The target was a ribosome-associated protein from Desulfoluna, or possibly one domain of it.

Target sequence: MRVGFIYKINMGSVARTIMNKEITADIYKSRTQIKKESEELQKLGERLIKLSPAQLKHVDIPDELRKAIEDARHISARKAAHRNRQFIGALMRECDPEPVREALDRLEAGLSLSGTPGNKPSEETPWAEAILDDDSAIETFLEKWPSGDRQRLRMLRRNALKKRDSAPKGKEFKALAACIRETIAMP

Starting minibinder sequence: SDEELVRRVKRFVRRNRGRHYLIYRLLKKLKKMLKKVDDPEDAEFLKELIRIIERALRRFRRERNQ

A model of the two together, with the target as the first chain:
């Protein structure tokens, strides 16, 4: 009894210890890991600068960063362009890069689709993203399209979430979006 | 200890003011862990850490605008 009780407490204590150790490891990242993250952030900034004004409207970024990126398009003087890029870099370091990365990936996937003649902007991609972000969005979607298949949407959401980090616009995401498109096309 | 980890998280946040992308990465890690944890006490501890980080980020934003 005493040993069984201690074992149960120790298993819980082990779980908390593992959790705390994992958090500590993230806090004390090596200089190499920090450098890699800084390089990825720089690449995101470069991708933002290359966007058209229409594309940039779809990226949720702070107003100050948006202004700096918009200014980059009109700066021809080399010294001014250098200062502008330094300022963009500083602003990028102060924001959450993940929403930016996700928006850029979505736009680049949409660019591939929009390169097909006759296509209009699709509603299924925003709905697929909403459903991945929040399970309750399935119910909101079904309120608008009651003929939708709740069970299938939940299954496709689970599959797309499993691959969201490794293949955010992969086959699983496309299957979810296709299910949504089919549902919207039905009366 | 939990108290020691709280002090480490607070120090990390303070040290990386101006490099908020590192703070956001820790925040995402904590939120991902929160989704997986079953023990309510572990979940509440993670929520406390998340609140500390989010409060600090709001403070940094206010101070930048001044």
């Amino acid at each position: 009894m005493r040993v069984g009780f201690i074992y149960k407490i120790n298993m819980g204590s082990v779980a908390r210890t593992i959790m705390n150790k994992e958090i500590t490891a993230d806090i004390y990242k090596s200089r190499t890991q920090i450098k890699k993250e800084s390089e990825e952030l720089q690449k995101l900034g470069e991708r933002l600068i290359k966007l058209s004004p229409a594309q940039l409207k779809h990226v949720d970024i702070p107003d100050e960063l948006r202004k700096a990126i918009e200014d980059a398009r009109h700066i021809s003087a080399r010294k001014a362009a250098h200062r502008n890029r330094q300022f963009i870099g500083a602003l990028m370091r102060e924001c959450d890069p993940e929403p930016v990365r996700e928006a850029l990936d979505r736009l680049e996937a949409g660019l591939s689709l929009s390169g097909t003649p006759g296509n209009k902007p699709s509603e299924e991609t925003p709905w697929a993203e909403a459903i991945l972000d929040d399970d309750s969005a399935i119910e909101t979607f079904l309120e608008k399209w009651p003929s939708g298949d709740r069970q299938r949407l939940r299954m496709l959401r689970r599959n797309a979430l499993k691959k969201r980090d490794s293949a955010p616009k992969g086959k699983e995401f496309k299957a979810l979006a296709a299910c949504i498109r089919e549902t919207i096309a039905m009366p | 200890s939990d108290e020691e980890l709280v002090r480490r998280v607070k120090r990390f946040v303070r040290r990386n003011r101006g490099r908020h992308y590192l703070i956001y990465r820790l925040l995402k890690k904590l939120k991902k862990m929160l989704k997986k944890v079953d023990d309510p006490e572990d979940a509440e501890f993670l929520k406390e850490l998340i609140r500390i980080i989010e409060r600090a980020l709001r403070r940094f934003r206010r101070e930048r605008n001044q």

All structures and effects on binding described here were predicted by computer, and none was measured.

## Step 1: L5E, R11K and L46Y

With L5E, R11K and L46Y, the binder was predicted to bind far worse than the starting design. Its Leu5 had rested against the target's Asn20 and Ile23, whereas Glu5 only grazed Asn20. Tyr46 kept the contact that Leu46 had made with target Met19, and position 11 made no steady contact either way. Replacing a hydrophobic contact with a charge was a plausible cost, though the mutations were not tested separately.

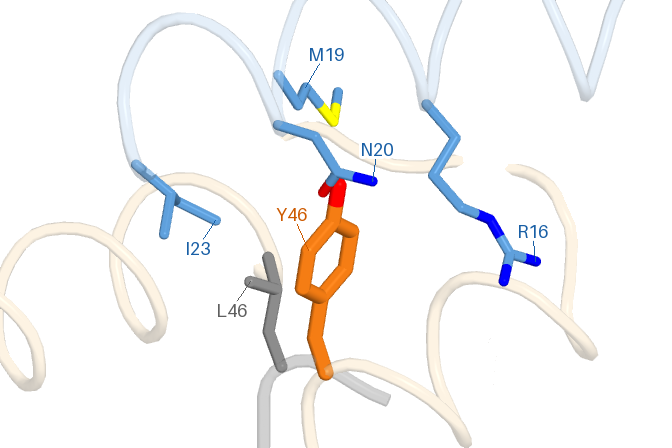
L46Y near the target's Arg16, Met19, Asn20 and Ile23, with the old side chain in gray, the new one in orange and target residues in blue. Throughout, dashed lines are the polar contacts of just the one model drawn; the description keeps to bonds found in a majority of the models.

## Step 2: Y24H, R25G and F45H

Y24H, R25G and F45H left predicted affinity about the same, and the starting design remained the incumbent. His24 touched the target's Asp96 but no longer Cys95, and Gly25 gave up the arginine's salt bridges to target Asp26 and Glu37. His45 retained the contacts with Arg16 and Met19 of the target and added a hydrogen bond to Asn20. Gains and losses may have cancelled, or those salt bridges may have contributed little.

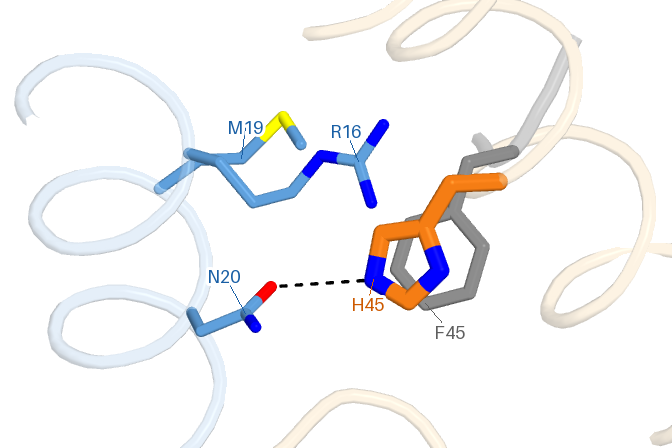
F45H beside the target's Arg16, Met19 and Asn20.

## Step 3: H20T

H20T was predicted to destabilize the complex. Like His20, Thr20 formed a backbone-to-backbone hydrogen bond with the target's Arg93 and lay against Glu94, but it lacked the histidine's hydrogen bond to the Glu94 backbone. The shorter side chain probably could not reach that partner. The binder's Tyr21 and Arg25 also lost their packing against target Glu37.

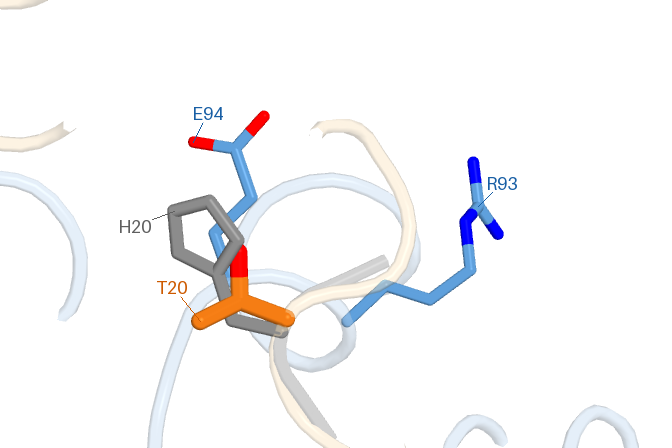
H20T with target residues Arg93 and Glu94.

## Step 4: Y21S

Predicted binding was weaker with Y21S. The binder's Tyr21 had sat among the target's Glu37, Leu41, Arg93 and Pro97, its backbone hydrogen-bonded to that of Arg93. Ser21 preserved this bond and lost only Glu37 as a neighbour. A serine offers much less surface than an aromatic ring, however, and probably left the site underfilled.

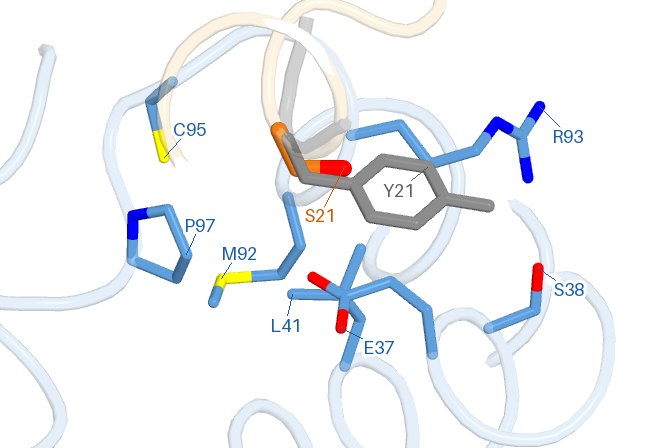
Y21S among target residues including Glu37, Leu41, Arg93 and Pro97.

## Step 5: R8A

R8A made no appreciable difference to predicted binding and was not kept. The binder's Arg8 had only brushed the target's Thr24, Ile27 and Tyr28, and Ala8 still brushed the last two. Such a marginal side chain apparently had little to lose by being shortened.

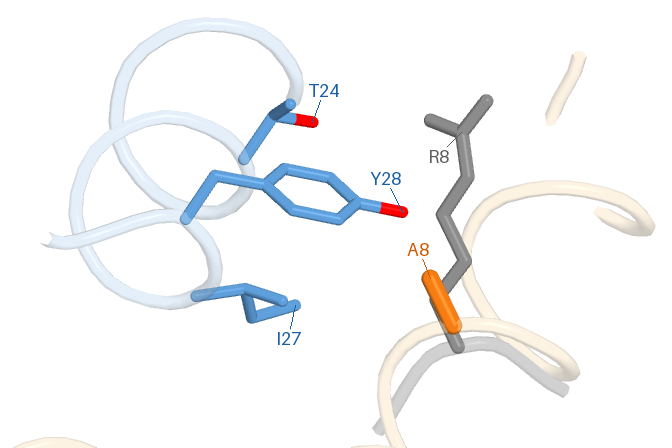
R8A opposite the target's Thr24, Ile27 and Tyr28.

## Step 6: L22R

L22R increased predicted affinity, and this design became the incumbent. Leu22 had made only glancing contact with the target's Glu37, while Arg22 settled against target Ile34. Arginine has a long hydrocarbon stem that can cover a nonpolar neighbour while its charged tip stays in water. That reach, perhaps helped by the nearby negative charge of Glu37, could account for the gain.

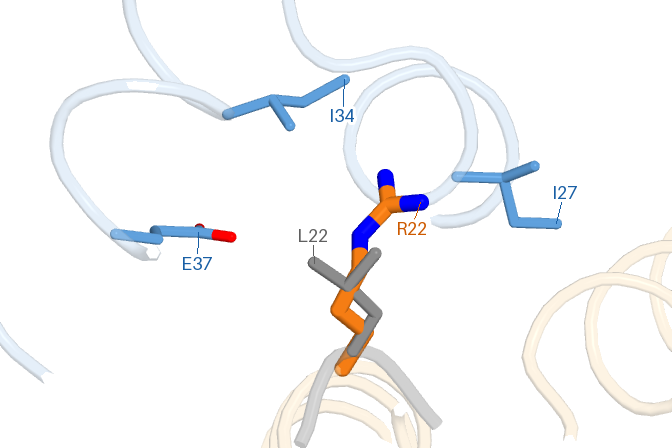
L22R near Ile27, Ile34 and Glu37 of the target.

## Step 7: Y24K, M33L and E41S

The variant carrying Y24K, M33L and E41S was expected to be a much weaker binder than the incumbent. Tyr24 had covered the target's Cys95 and Asp96, but Lys24 left both and scarcely reached Glu94. Leu33 held on to target Ile23 while losing the methionine's contact with Met19. Ser41 kept a backbone hydrogen bond to target Arg16 and added another hydrogen bond to it. Packing had thus thinned at separate sites, and this step could not apportion the loss.

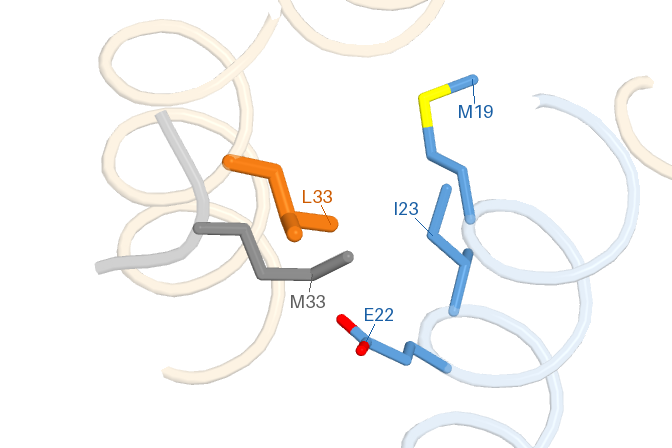
M33L facing the target's Met19, Glu22 and Ile23.

## Step 8: Y21I

Y21I was predicted to destabilize the complex greatly. Ile21 touched the target's Glu37, Leu41 and Pro97, but lost both the packing against Arg93 and the backbone hydrogen bond to it. Even serine had kept that bond, with a milder predicted penalty. Isoleucine branches close to the main chain and may have pushed the backbones apart, which suggested that shape mattered here more than hydrophobicity alone.

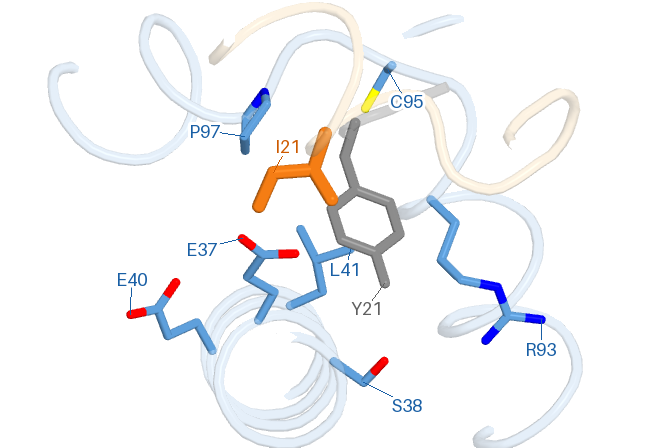
Y21I surrounded by target residues including Glu37, Leu41, Arg93 and Pro97.

## Step 9: D42N

With D42N, predicted affinity was essentially unchanged, so the incumbent stood. The binder's Asp42 had formed a salt bridge with target Arg16. Asn42 replaced it with a neutral hydrogen bond, added one to the backbone of target Gly12, and stayed against Arg16 and Met19. The amide, which can both donate and accept hydrogen bonds, seemed to make up for the missing charge.

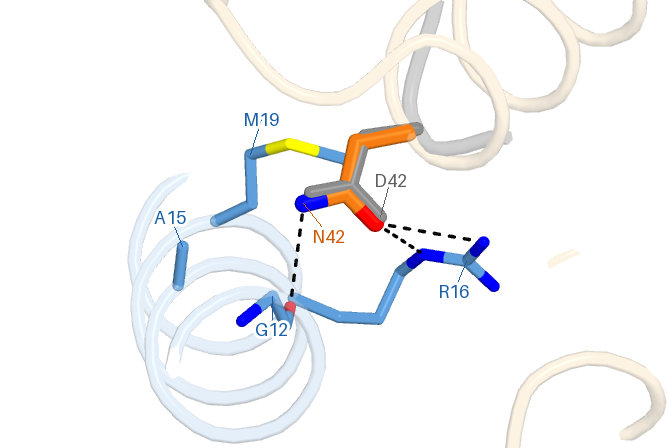
D42N with the target's Gly12, Ala15, Arg16 and Met19.

## Step 10: G18R

The G18R variant was predicted to bind worse. Gly18, in a binder loop, had lain at the fringe of the target's Ala90, Arg93 and Glu94, and Arg18 formed a salt bridge with Glu94. Elsewhere, however, the binder's Arg25 lost its salt bridge to target Asp26, and Leu26 lost contact with the same residue. The new ion pair may have come at the price of a shifted loop and helix.

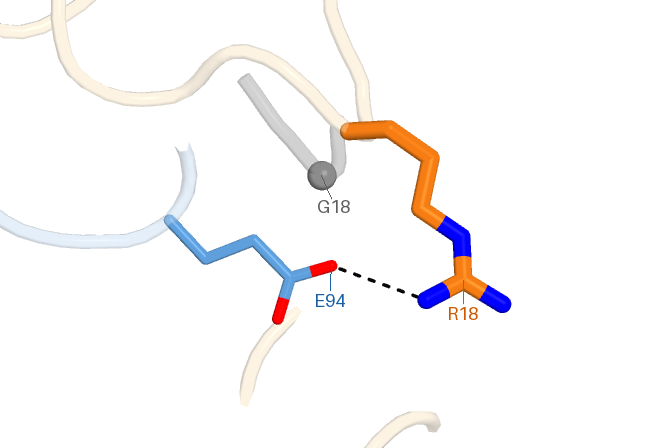
G18R next to Glu94 of the target.

## Step 11: G18W

Predicted affinity decreased with G18W. Despite its size, Trp18 only skimmed the target's Arg93 and Glu94, and the contacts offered no clear explanation. Since a charged and an aromatic replacement had both fallen short, the loop may have depended on glycine's small size or its unusual backbone freedom.

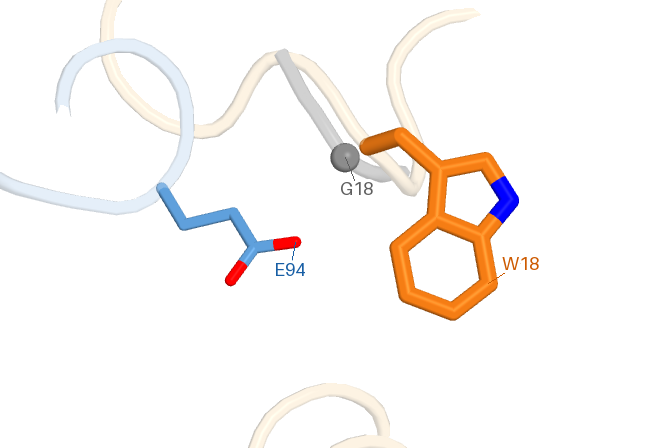
G18W alongside the target's Glu94.

## Step 12: R25S, M33F and F45M

Together, R25S, M33F and F45M gave weaker predicted binding. Ser25 lacked the arginine's salt bridges to the target's Asp26 and Glu37. Phe33 touched target Met19 and Glu22 but not Ile23, and Met45 withdrew from Met19 and hardly met Arg16. Because Arg25 had been removed without net predicted cost in step 2, the altered packing around Met19 and Ile23 was a reasonable suspect, though an unconfirmed one.

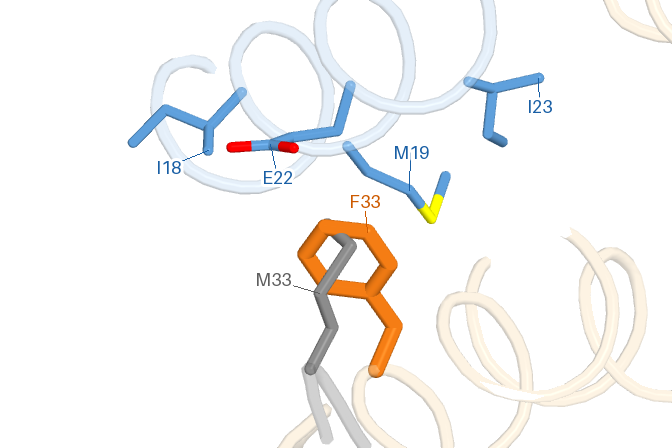
M33F near the target's Ile18, Met19, Glu22 and Ile23.

## Step 13: M33L

On its own, M33L sharply decreased predicted affinity. The binder's Met33 had spanned target Met19 and Ile23, whereas Leu33 reached only Ile23, and the binder's Asp42 also lost touch with Met19. Methionine's longer, unbranched chain probably fitted this surface in a way that leucine could not. This seemingly conservative mutation was therefore enough to produce a large predicted loss like that of step 7.

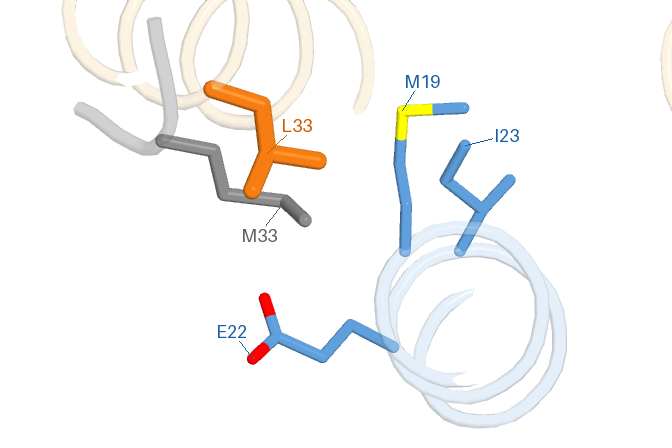
M33L opposite Met19, Glu22 and Ile23 of the target.

## Step 14: F12L, R19K and E41Q

F12L, R19K and E41Q yielded a design expected to be a weaker binder. Leu12 kept the phenylalanine's contact with target Ile27, and Lys19 met target Ile34 where Arg19 had only grazed Arg93. Gln41 lost the backbone hydrogen bond to target Arg16, and the binder's Asp2 lost its hydrogen bond to Asn20. Those losses or the smaller side chain at position 12 might have been responsible, but no mutation was isolated.

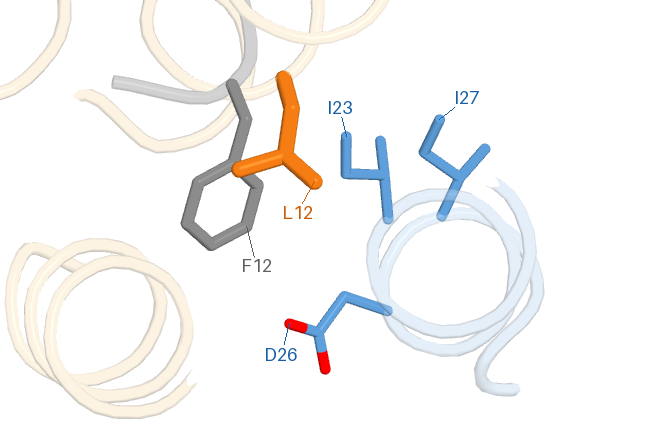
F12L near target residues Ile23, Asp26 and Ile27.

## Step 15: K28R, D42N and R51Q

The combination of K28R, D42N and R51Q was predicted to bind better, and all three were carried into the new incumbent. Arg28 kept the lysine's salt bridge to target Asp96 and also lay against Glu98. Asn42 again hydrogen-bonded to the target's Arg16 and the Gly12 backbone, while position 51 had no steady contact before or after. D42N alone had been neutral, making the broader contact of Arg28 an attractive explanation, but R51Q or a joint effect could not be excluded.

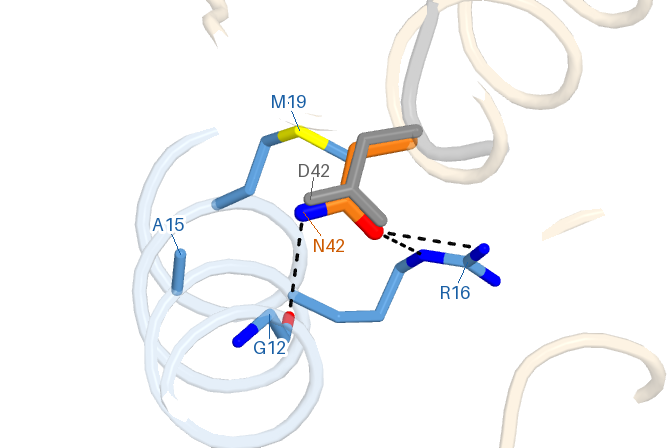
D42N shown with Gly12, Ala15, Arg16 and Met19 of the target.

## Step 16: R28I

R28I weakened predicted binding relative to the new incumbent. Ile28 still touched the target's Glu98 but could not form the salt bridge to Asp96 that both lysine and arginine had made. Packing alone apparently did not suffice beside these acidic residues, which were better matched by a positive charge.

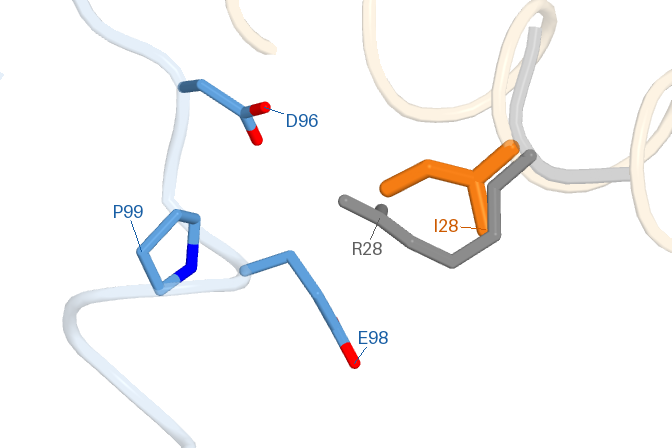
R28I near the target's Asp96, Glu98 and Pro99.

## Step 17: Y24F

Predicted binding was about as strong with Y24F as without it, and the tyrosine stayed. Phe24 lay against the target's Cys95 and Asp96 just as Tyr24 had, so the hydroxyl appeared dispensable. A role for the ring would also fit the histidine tolerated in step 2, although that mutation had not been made alone.

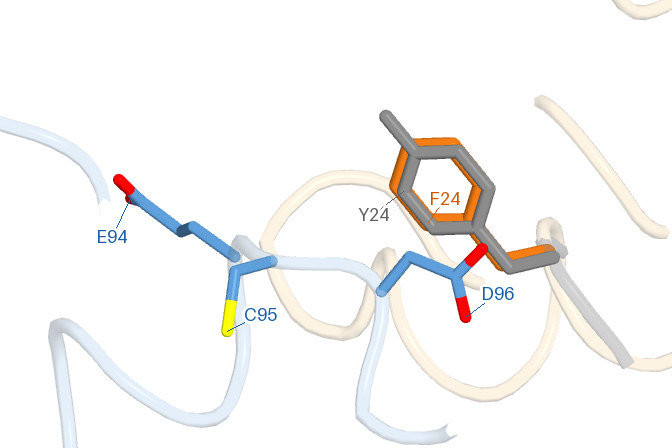
Y24F beside target residues Glu94, Cys95 and Asp96.

## Step 18: L30P

With L30P, the design was predicted to bind much worse. Pro30 still touched target Ile23, as Leu30 had, but the binder's Arg25 lost its salt bridge to target Asp26. Proline lacks the backbone amide hydrogen that a helix needs, so it probably distorted the binder's second helix, which carried much of the interface.

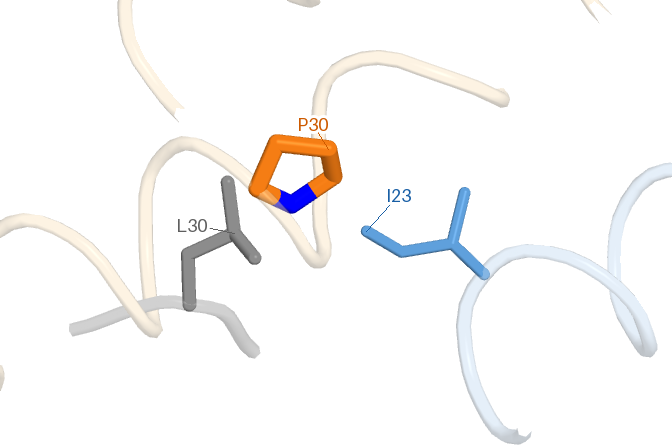
L30P facing the target's Ile23.

## What the predictions favor

The best design overall was the incumbent from step 15. It carried L22R, K28R, D42N and R51Q, had a confidently modelled interface, and was predicted to bind better than the starting design.

Final sequence: SDEELVRRVKRFVRRNRGRHYRIYRLLRKLKKMLKKVDDPENAEFLKELIQIIERALRRFRRERNQ

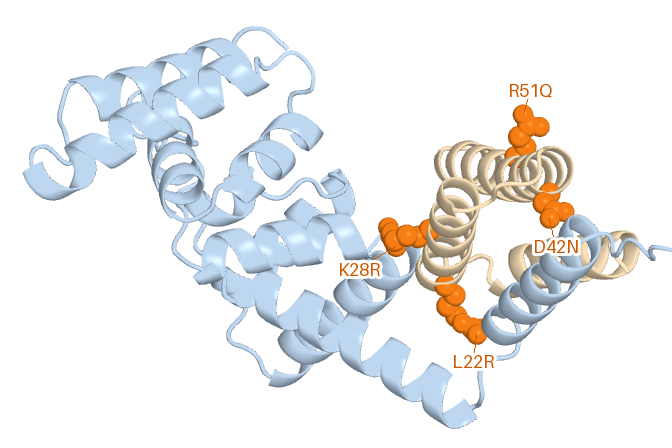
The whole final complex, with the target in pale blue, the binder in pale orange and the side chains that differ from the start as orange spheres.

Around the target's Met19 and Ile23, the predictions favored closely fitted hydrophobic side chains, above all the binder's flexible Met33, with Leu5, Leu30 and Leu46 alongside. Around target Arg93 and Glu94, they favored His20 and Tyr21, which combined packing with hydrogen bonds to the target's backbone, and glycine at binder position 18. Either tyrosine or phenylalanine suited binder position 24, against target Cys95 and Asp96.

Long, basic side chains were favored where they could both pack and pair with an acid. In the final model, the binder's Arg22 lay against target Ile34 and formed a salt bridge with Glu37, while Arg28 paired with Asp96 and touched Glu98. Charge seemed less important at binder position 42, where aspartate and asparagine served about equally against target Arg16, and position 8 tolerated alanine.

The changes to avoid, by these predictions, were leucine at binder position 33, small or beta-branched residues at 21, threonine at 20, bulky residues at 18, a nonpolar residue at 28 and proline within the second helix. An added salt bridge did not guarantee stronger predicted binding, and the favored designs extended the interface while preserving its hydrophobic fit and backbone hydrogen bonds.